Side-chain replacements in a minibinder for GTP cyclohydrolase 1

The target is a bacterial GTP cyclohydrolase 1, with the sequence: MIDHEKVEQAVRLLLEGIGEDVNREGLIDTPDRIARMYEEIYGGMEEDAGVHLMKTFTVESSEMVIEKDITFYSTCEHHLLPFYGKAHIAYIPDGKVVGLSKLARTVEVFARRLQLQEQLTGQIADALMEYMQPKGALVMVEAEHMCMTMRGIKKPGSQTVTLARRGVFETDPTLEERFFRMLGR

The starting minibinder has the sequence: GKRERLEDIRDMLRDAGGNNMAALMFIPQFLGTLRIRVDLDDDDEELADEIDALIDYVEERLS

A model of the two together, with the target as the first chain:
């Protein structure tokens, strides 16, 4: 649980540290506002993906299921700066599927935390394996990192891509090839 | 609720002034996160449109 008062005081100290007058009209309410916004952007820290992924339907098909272009926003733990982009999720069912909104809700559980992109990618894949017991899962995340675009060292708009492979995706490369064909890549 | 969070973001933009790079760096994350939550939780087209308009405004300033 986020401690609103502690975040508010930390923001006040940050502003003082960079030489601002925290009591000036433009900043007097900023600590309180940031503390409220942190409740939203770090709201996944106490959430359990099982709430979404255990709501399954029984199916006989084992054809690949893909949800692509799931938008997400997250925070990189190295500089506390945002990274954001798209997650693409595939799995091979073994008797169970979930509603499509449940995959996006699972991304939100892990994205709304302090993160590393590879960790975010792996956590989504692990959650699918744990709660749905599919034959395999593949998660791809493509993201732009604000620390790279704002620092001026690298081209604005560059993307970092990470993959997590679980189950049959670890041993059958034709499934990964099919995934990319279904993405249109 | 989410409308109050949108007003918080509007107030931050107004109070921070036009050239505060630190505020402009985090506001896209705040707006994007809020926009996703509205889609998942509420299906409120009016609120979604208001957030989208503010996203467009912010993106124009950053380009």

All structures and binding outcomes here are computed predictions, with no measurements behind them.

Round 1 makes the binder replacements Q29L and L40V, which together are predicted to reduce affinity. Leucine 29 stays against target I41 and P82 but cannot form glutamine's hydrogen bonds to target T75 and the S74 backbone. The shorter valine 40 keeps target R105 but loses E108, and binder D41 loses its salt bridge to R105. This round cannot separate the two replacements, and neither is kept.

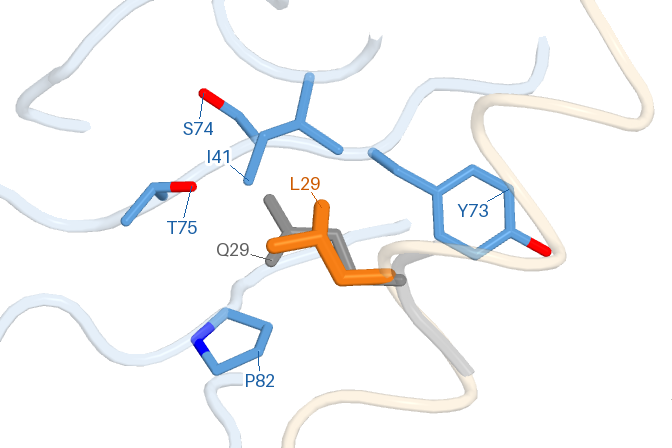
Q29L beside target I41, Y73, S74, T75 and P82, with the old side chain gray, the new one orange and target residues blue. Throughout, dashed lines are the polar contacts of just the one model drawn; the description keeps to bonds found in a majority of the models.

In round 2 the binder is altered by Q29L and I36Y, and its modelled grip loosens greatly. No reliable arrangement of the complex emerges. Binder I36 originally lies against target T71, F72, Y73 and E108, where a tyrosine may be too bulky. The starting design stands.

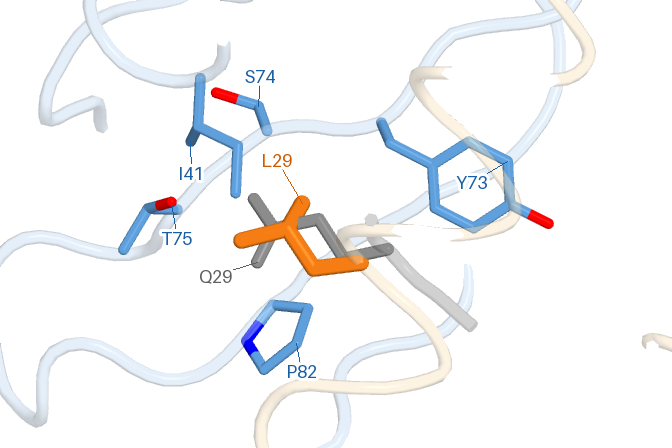
Q29L with target I41, Y73, S74, T75 and P82.

Round 3 brings M21R and E59K, which are expected to make the binder more potent at binding. Binder M21 only grazes target M150, and neither the new arginine nor either residue at position 59 holds a lasting contact. Elsewhere, binder Q29 gains target Y73, and binder F30 trades target Y38 for I34. These small shifts do not clearly explain the gain. Both replacements are carried forward.

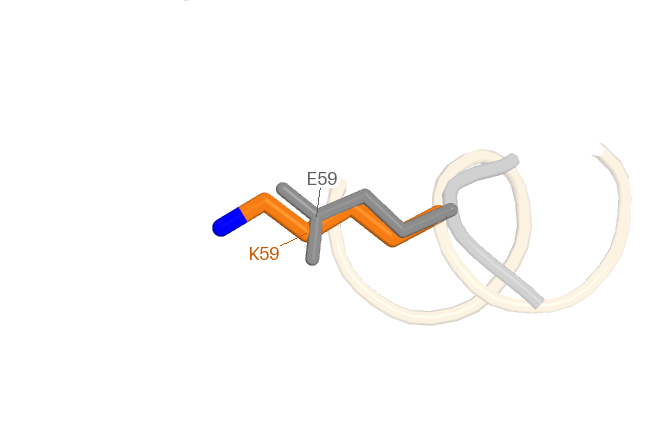
E59K, with no target residue near enough to be drawn.

Round 4 enters P28D and Q29P, and the computed effect is strongly unfavorable for binding. Position 28 still only brushes target Y73. Proline 29 gives up target I41 as well as the hydrogen bonds to S74 and T75. Lacking an amide hydrogen, it may also distort the binder's second helix at a point where it meets the target. The pair is dropped.

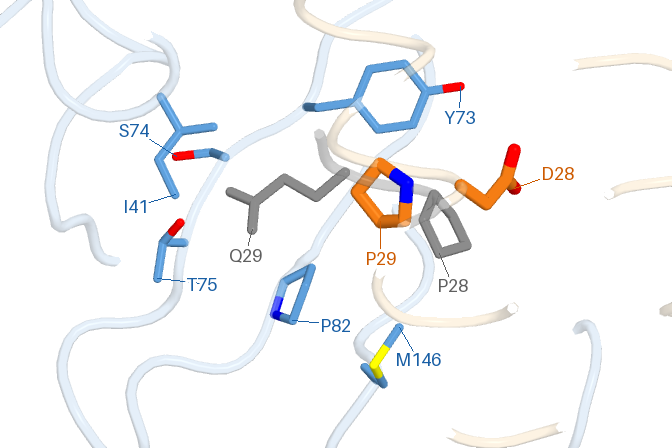
Q29P and P28D with target I41, Y73, S74, T75, P82 and M146.

Round 5, with I9E, P28L and R37H, is flagged as a predicted affinity loss. Glutamate 9 loses isoleucine's contact with target M37 and puts a charge at a formerly hydrophobic position. Histidine 37 offers target E108 a hydrogen bond where arginine made a salt bridge. Either change could outweigh the new contact between binder L28 and target Y84. None is retained.

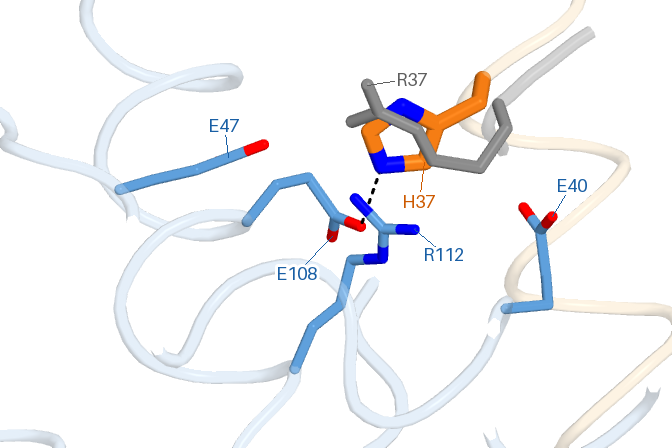
R37H with target E40, E47, E108 and R112.

The prediction for round 6, F26L with Q29M, is reduced affinity. Binder F26 rests on target L81 and P82, whereas the smaller leucine reaches only P82. Methionine 29 keeps glutamine's neighbors without its hydrogen bonds. Thinner hydrophobic packing at position 26 is a plausible cause, though it is not tested alone. Both are set aside.

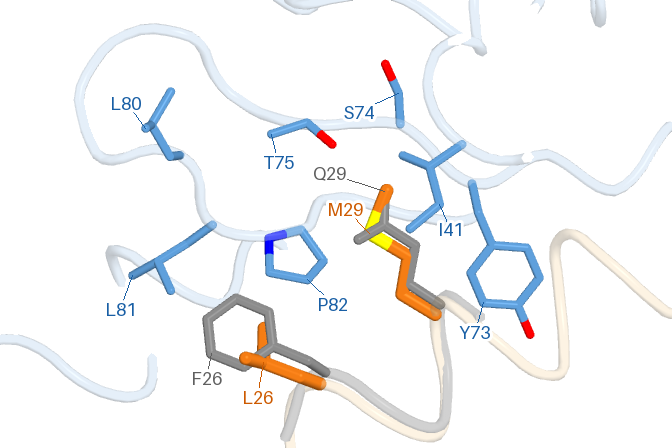
Q29M and F26L with target I41, Y73, S74, T75, L80, L81 and P82.

Round 7 alters the binder by P28F and F30Y, and its predicted grip tightens. Where proline hardly reached target Y73, phenylalanine 28 lies against Y73, Y84 and M146, a patch of aromatic and sulfur-containing side chains well suited to a phenyl ring. Tyrosine 30 keeps target M37 and I41 and exchanges I34 for E40. Covering the patch is a likely contributor, but the credit belongs to the pair, and both join the best design so far.

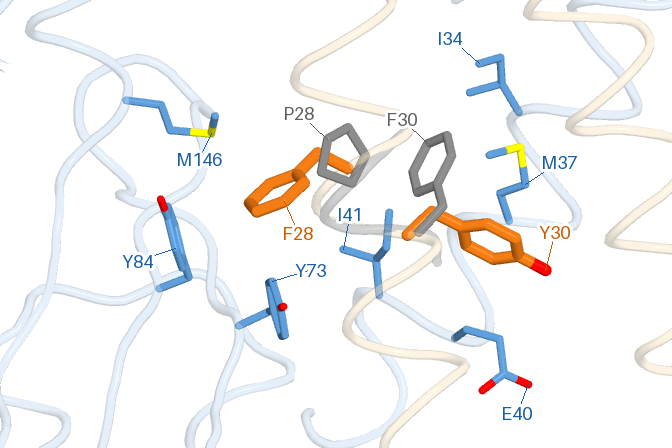
F30Y and P28F with target I34, M37, E40, I41, Y73, Y84 and M146.

In round 8, M12A and A22L are expected to leave the binder about as potent as the best design so far. Alanine 12 retains target R33 but loses M37, and leucine 22 skims target L81 much as alanine skimmed M150. Binder D8 takes over from D11 in a salt bridge to target R33, so gains and losses may roughly cancel. Neither replacement is adopted.

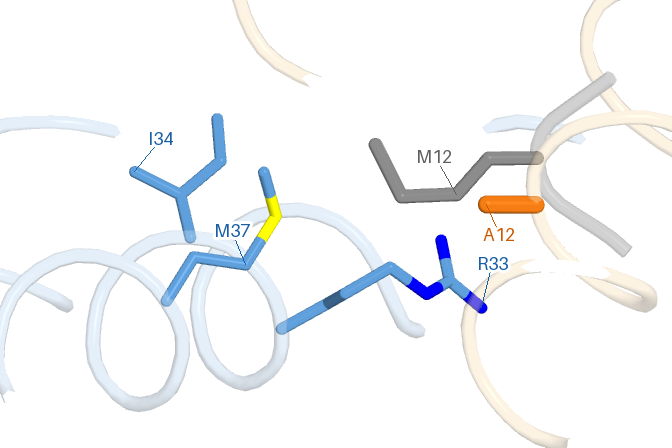
M12A with target R33, I34 and M37.

Round 9 enters F26I, G32R and L40V, with a strongly unfavorable effect on predicted binding. The binder cannot be placed with confidence, so only the old contacts offer clues. In the best design so far, binder F26 is modelled against target I34, M37, Y38 and I41, and binder G32 sits at the edge of target Y73. Losing the ring, crowding Y73 with arginine or shortening binder L40 beside target R105 could each contribute. All are discarded.

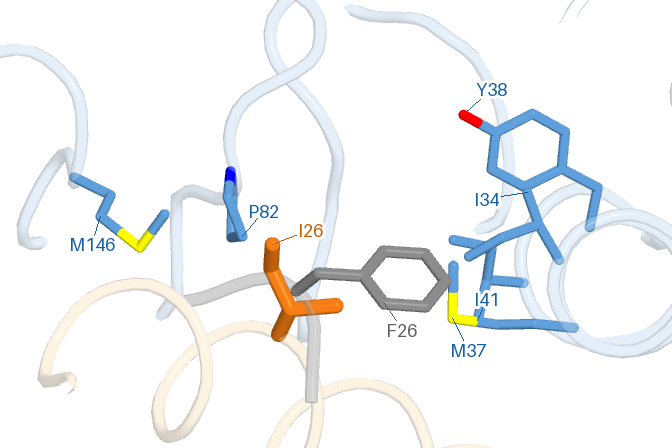
F26I with target I34, M37, Y38, I41, P82 and M146.

Round 10, with R21H and D41Y, is flagged as making little difference to computed affinity. Position 21 loses only a glancing contact with target T149. Tyrosine 41 lies against target R105 in place of aspartate's salt bridge, while binder L40 gains target A104. An aromatic ring can pair well with arginine, which may offset the lost charge attraction. The design stays as it was.

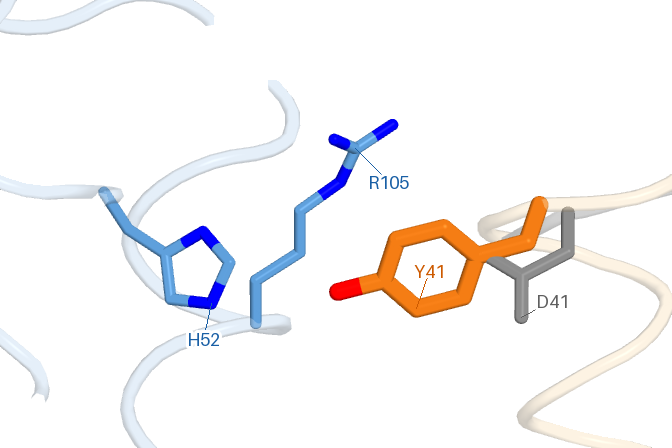
D41Y with target H52 and R105.

The prediction for round 11, Q29L with K59E, is roughly unchanged affinity. Leucine again gives up the hydrogen bonds and settles among target I41, Y73, S74 and P82, while position 59 stays out of the interface. Hydrophobic packing appears able to stand in for the polar contacts here, which casts some suspicion on L40V in round 1, although the surrounding design differs. The pair is not taken up.

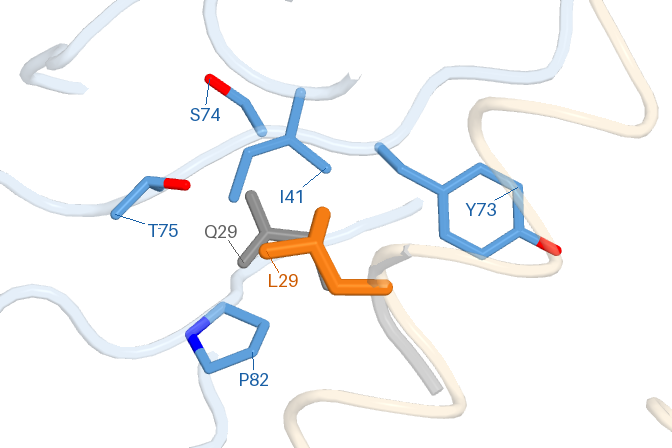
Q29L among target I41, Y73, S74, T75 and P82.

In round 12 the binder is altered by A22V, I36F and L40F, and its modelled grip becomes much looser. Phenylalanine 36 loses target Y73 and meets V107, while phenylalanine 40 adds target A104 to R105. Binder V22 and F26 now reach target L14, a new partner for both. This suggests that the larger side chains force a shifted, poorer fit despite the added contacts. None is kept.

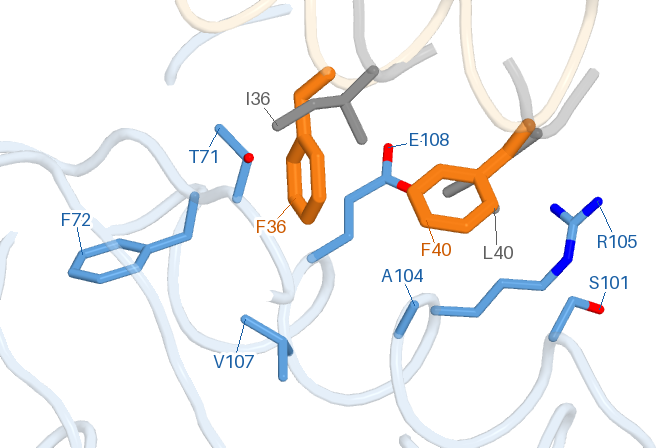
I36F and L40F with target T71, F72, A104, R105, V107 and E108.

Round 13 brings R5E and R21Y, which are expected to leave binding about equally potent. Binder R5 forms a salt bridge to target E39 and a hydrogen bond to the backbone of target R36, but lies near that arginine's positive charge. Glutamate loses these interactions and meets a like charge of its own in target E40. Tyrosine 21 rests on target T149, and binder R37 switches its salt bridge from target E108 to E40. The exchanges seem to balance, and neither replacement is retained.

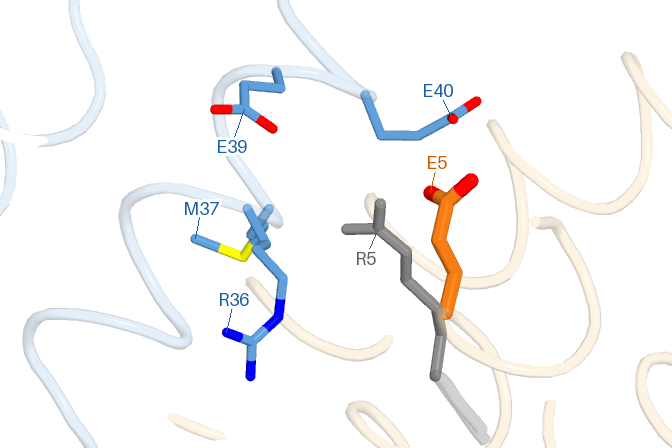
R5E with target R36, M37, E39 and E40.

Round 14 enters M12L and G32M, and the computed effect is strongly unfavorable for binding. Leucine 12 keeps target M37 but loses R33, which also loses its salt bridge to binder D11. Methionine 32 presses on target Y73, which glycine scarcely reached. The contacts alone do not explain so large a loss, though a side chain at position 32 may hinder close approach of the helix. The pair is rejected.

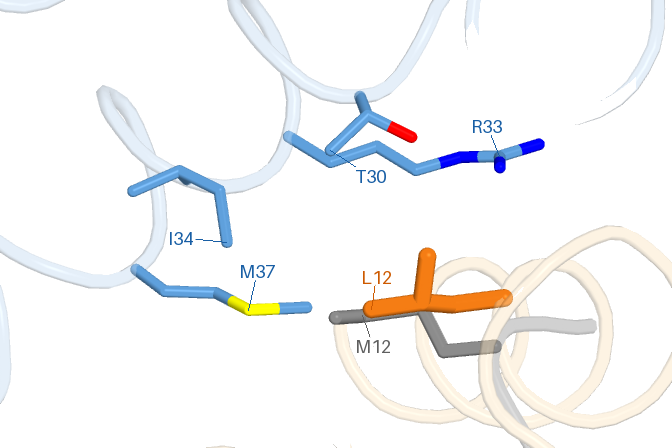
M12L with target T30, R33, I34 and M37.

Round 15, with I9L and L40Q, is flagged as a large predicted affinity loss. The direct contacts give little explanation: position 9 still meets target M37, and position 40 keeps its packing and backbone hydrogen bond with target R105. Polar glutamine may suit the aliphatic stem of that arginine less well than leucine, or the new shape at position 9 may disturb the binder's own packing. Neither is carried forward.

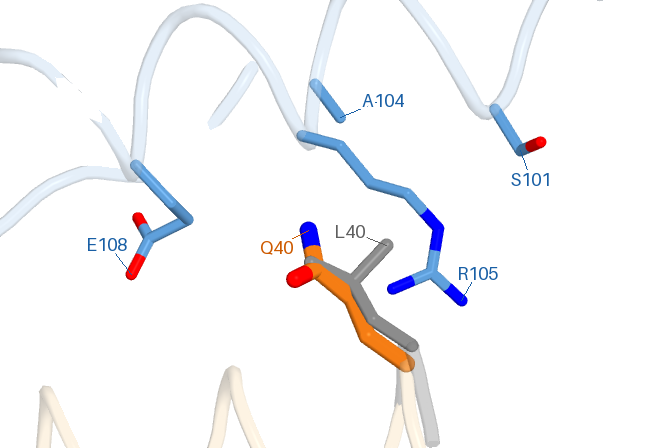
L40Q with target S101, A104, R105 and E108.

The prediction for round 16, R5W with G32L, is sharply reduced affinity. There is no dependable model of this complex. Tryptophan cannot reproduce the salt bridge from binder R5 to target E39, but losing it was tolerated in round 13. Suspicion therefore leans toward added bulk at binder position 32, next to target Y73, as in rounds 9 and 14. Both are dropped.

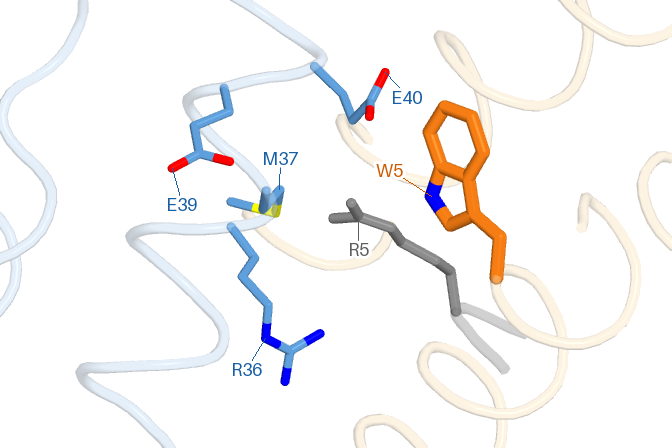
R5W with target R36, M37, E39 and E40.

Round 17 alters the binder by Q29L, I36V and D56A, and its predicted grip tightens. Leucine 29 trades the hydrogen bonds for packing among target I41, Y73, S74 and P82. Valine 36 releases target F72 but keeps T71, Y73 and E108, and position 56 has no stable target contact before or after. Binder D8, M25 and L40 gain contacts with target R36, L81 and E108, respectively. The smaller valine may let the second helix seat better, and alanine may steady the third, but neither effect is isolated. All three are kept.

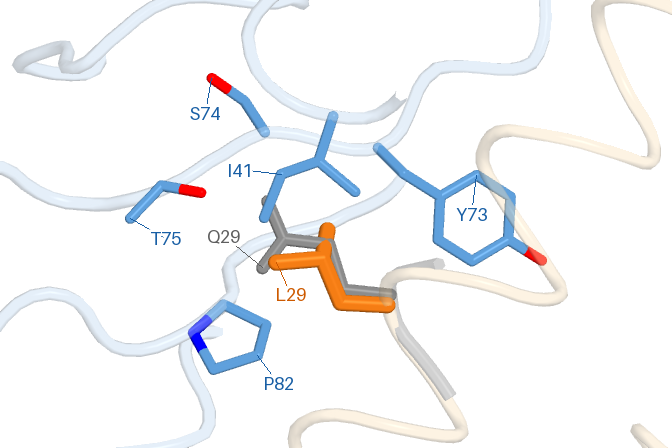
Q29L alongside target I41, Y73, S74, T75 and P82.

The best design overall comes from round 17. It carries M21R, P28F, Q29L, F30Y, I36V, D56A and E59K, has a confidently modelled interface, and is predicted to bind far better than the starting design.

Its sequence is: GKRERLEDIRDMLRDAGGNNRAALMFIFLYLGTLRVRVDLDDDDEELADEIDALIAYVKERLS

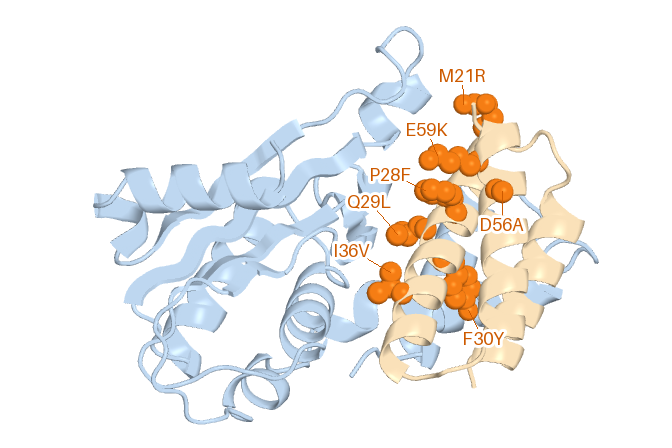
The whole final complex, with the target pale blue, the binder pale orange and side chains that differ from the start as orange spheres.

The predictions favor a binder whose second helix presents a closely fitted, largely hydrophobic face. Aromatic side chains suit position 28, against target Y73, Y84 and M146, and positions 26 and 30, near target M37. Binder M25 covers target L81, P82, M146 and M150. Position 29 accepts leucine or a hydrogen-bonding glutamine beside target I41 and P82. Position 36 is best served by a compact branched residue against target T71 and Y73, and position 40 by leucine against target R105.

Around this face, the favored design pairs opposite charges: binder D8, D11 and D15 with target R36 and R33, binder R5 with target E39 and E40, binder R37 with target E108, and binder D41 with target R105. Binder positions 5, 21 and 41 show some latitude.

Because replacements always come in groups, the cautions are inferences. The predictions favor keeping the binder's G32, I9, F26 and L40, and avoiding proline at position 29 and aromatic bulk at position 36.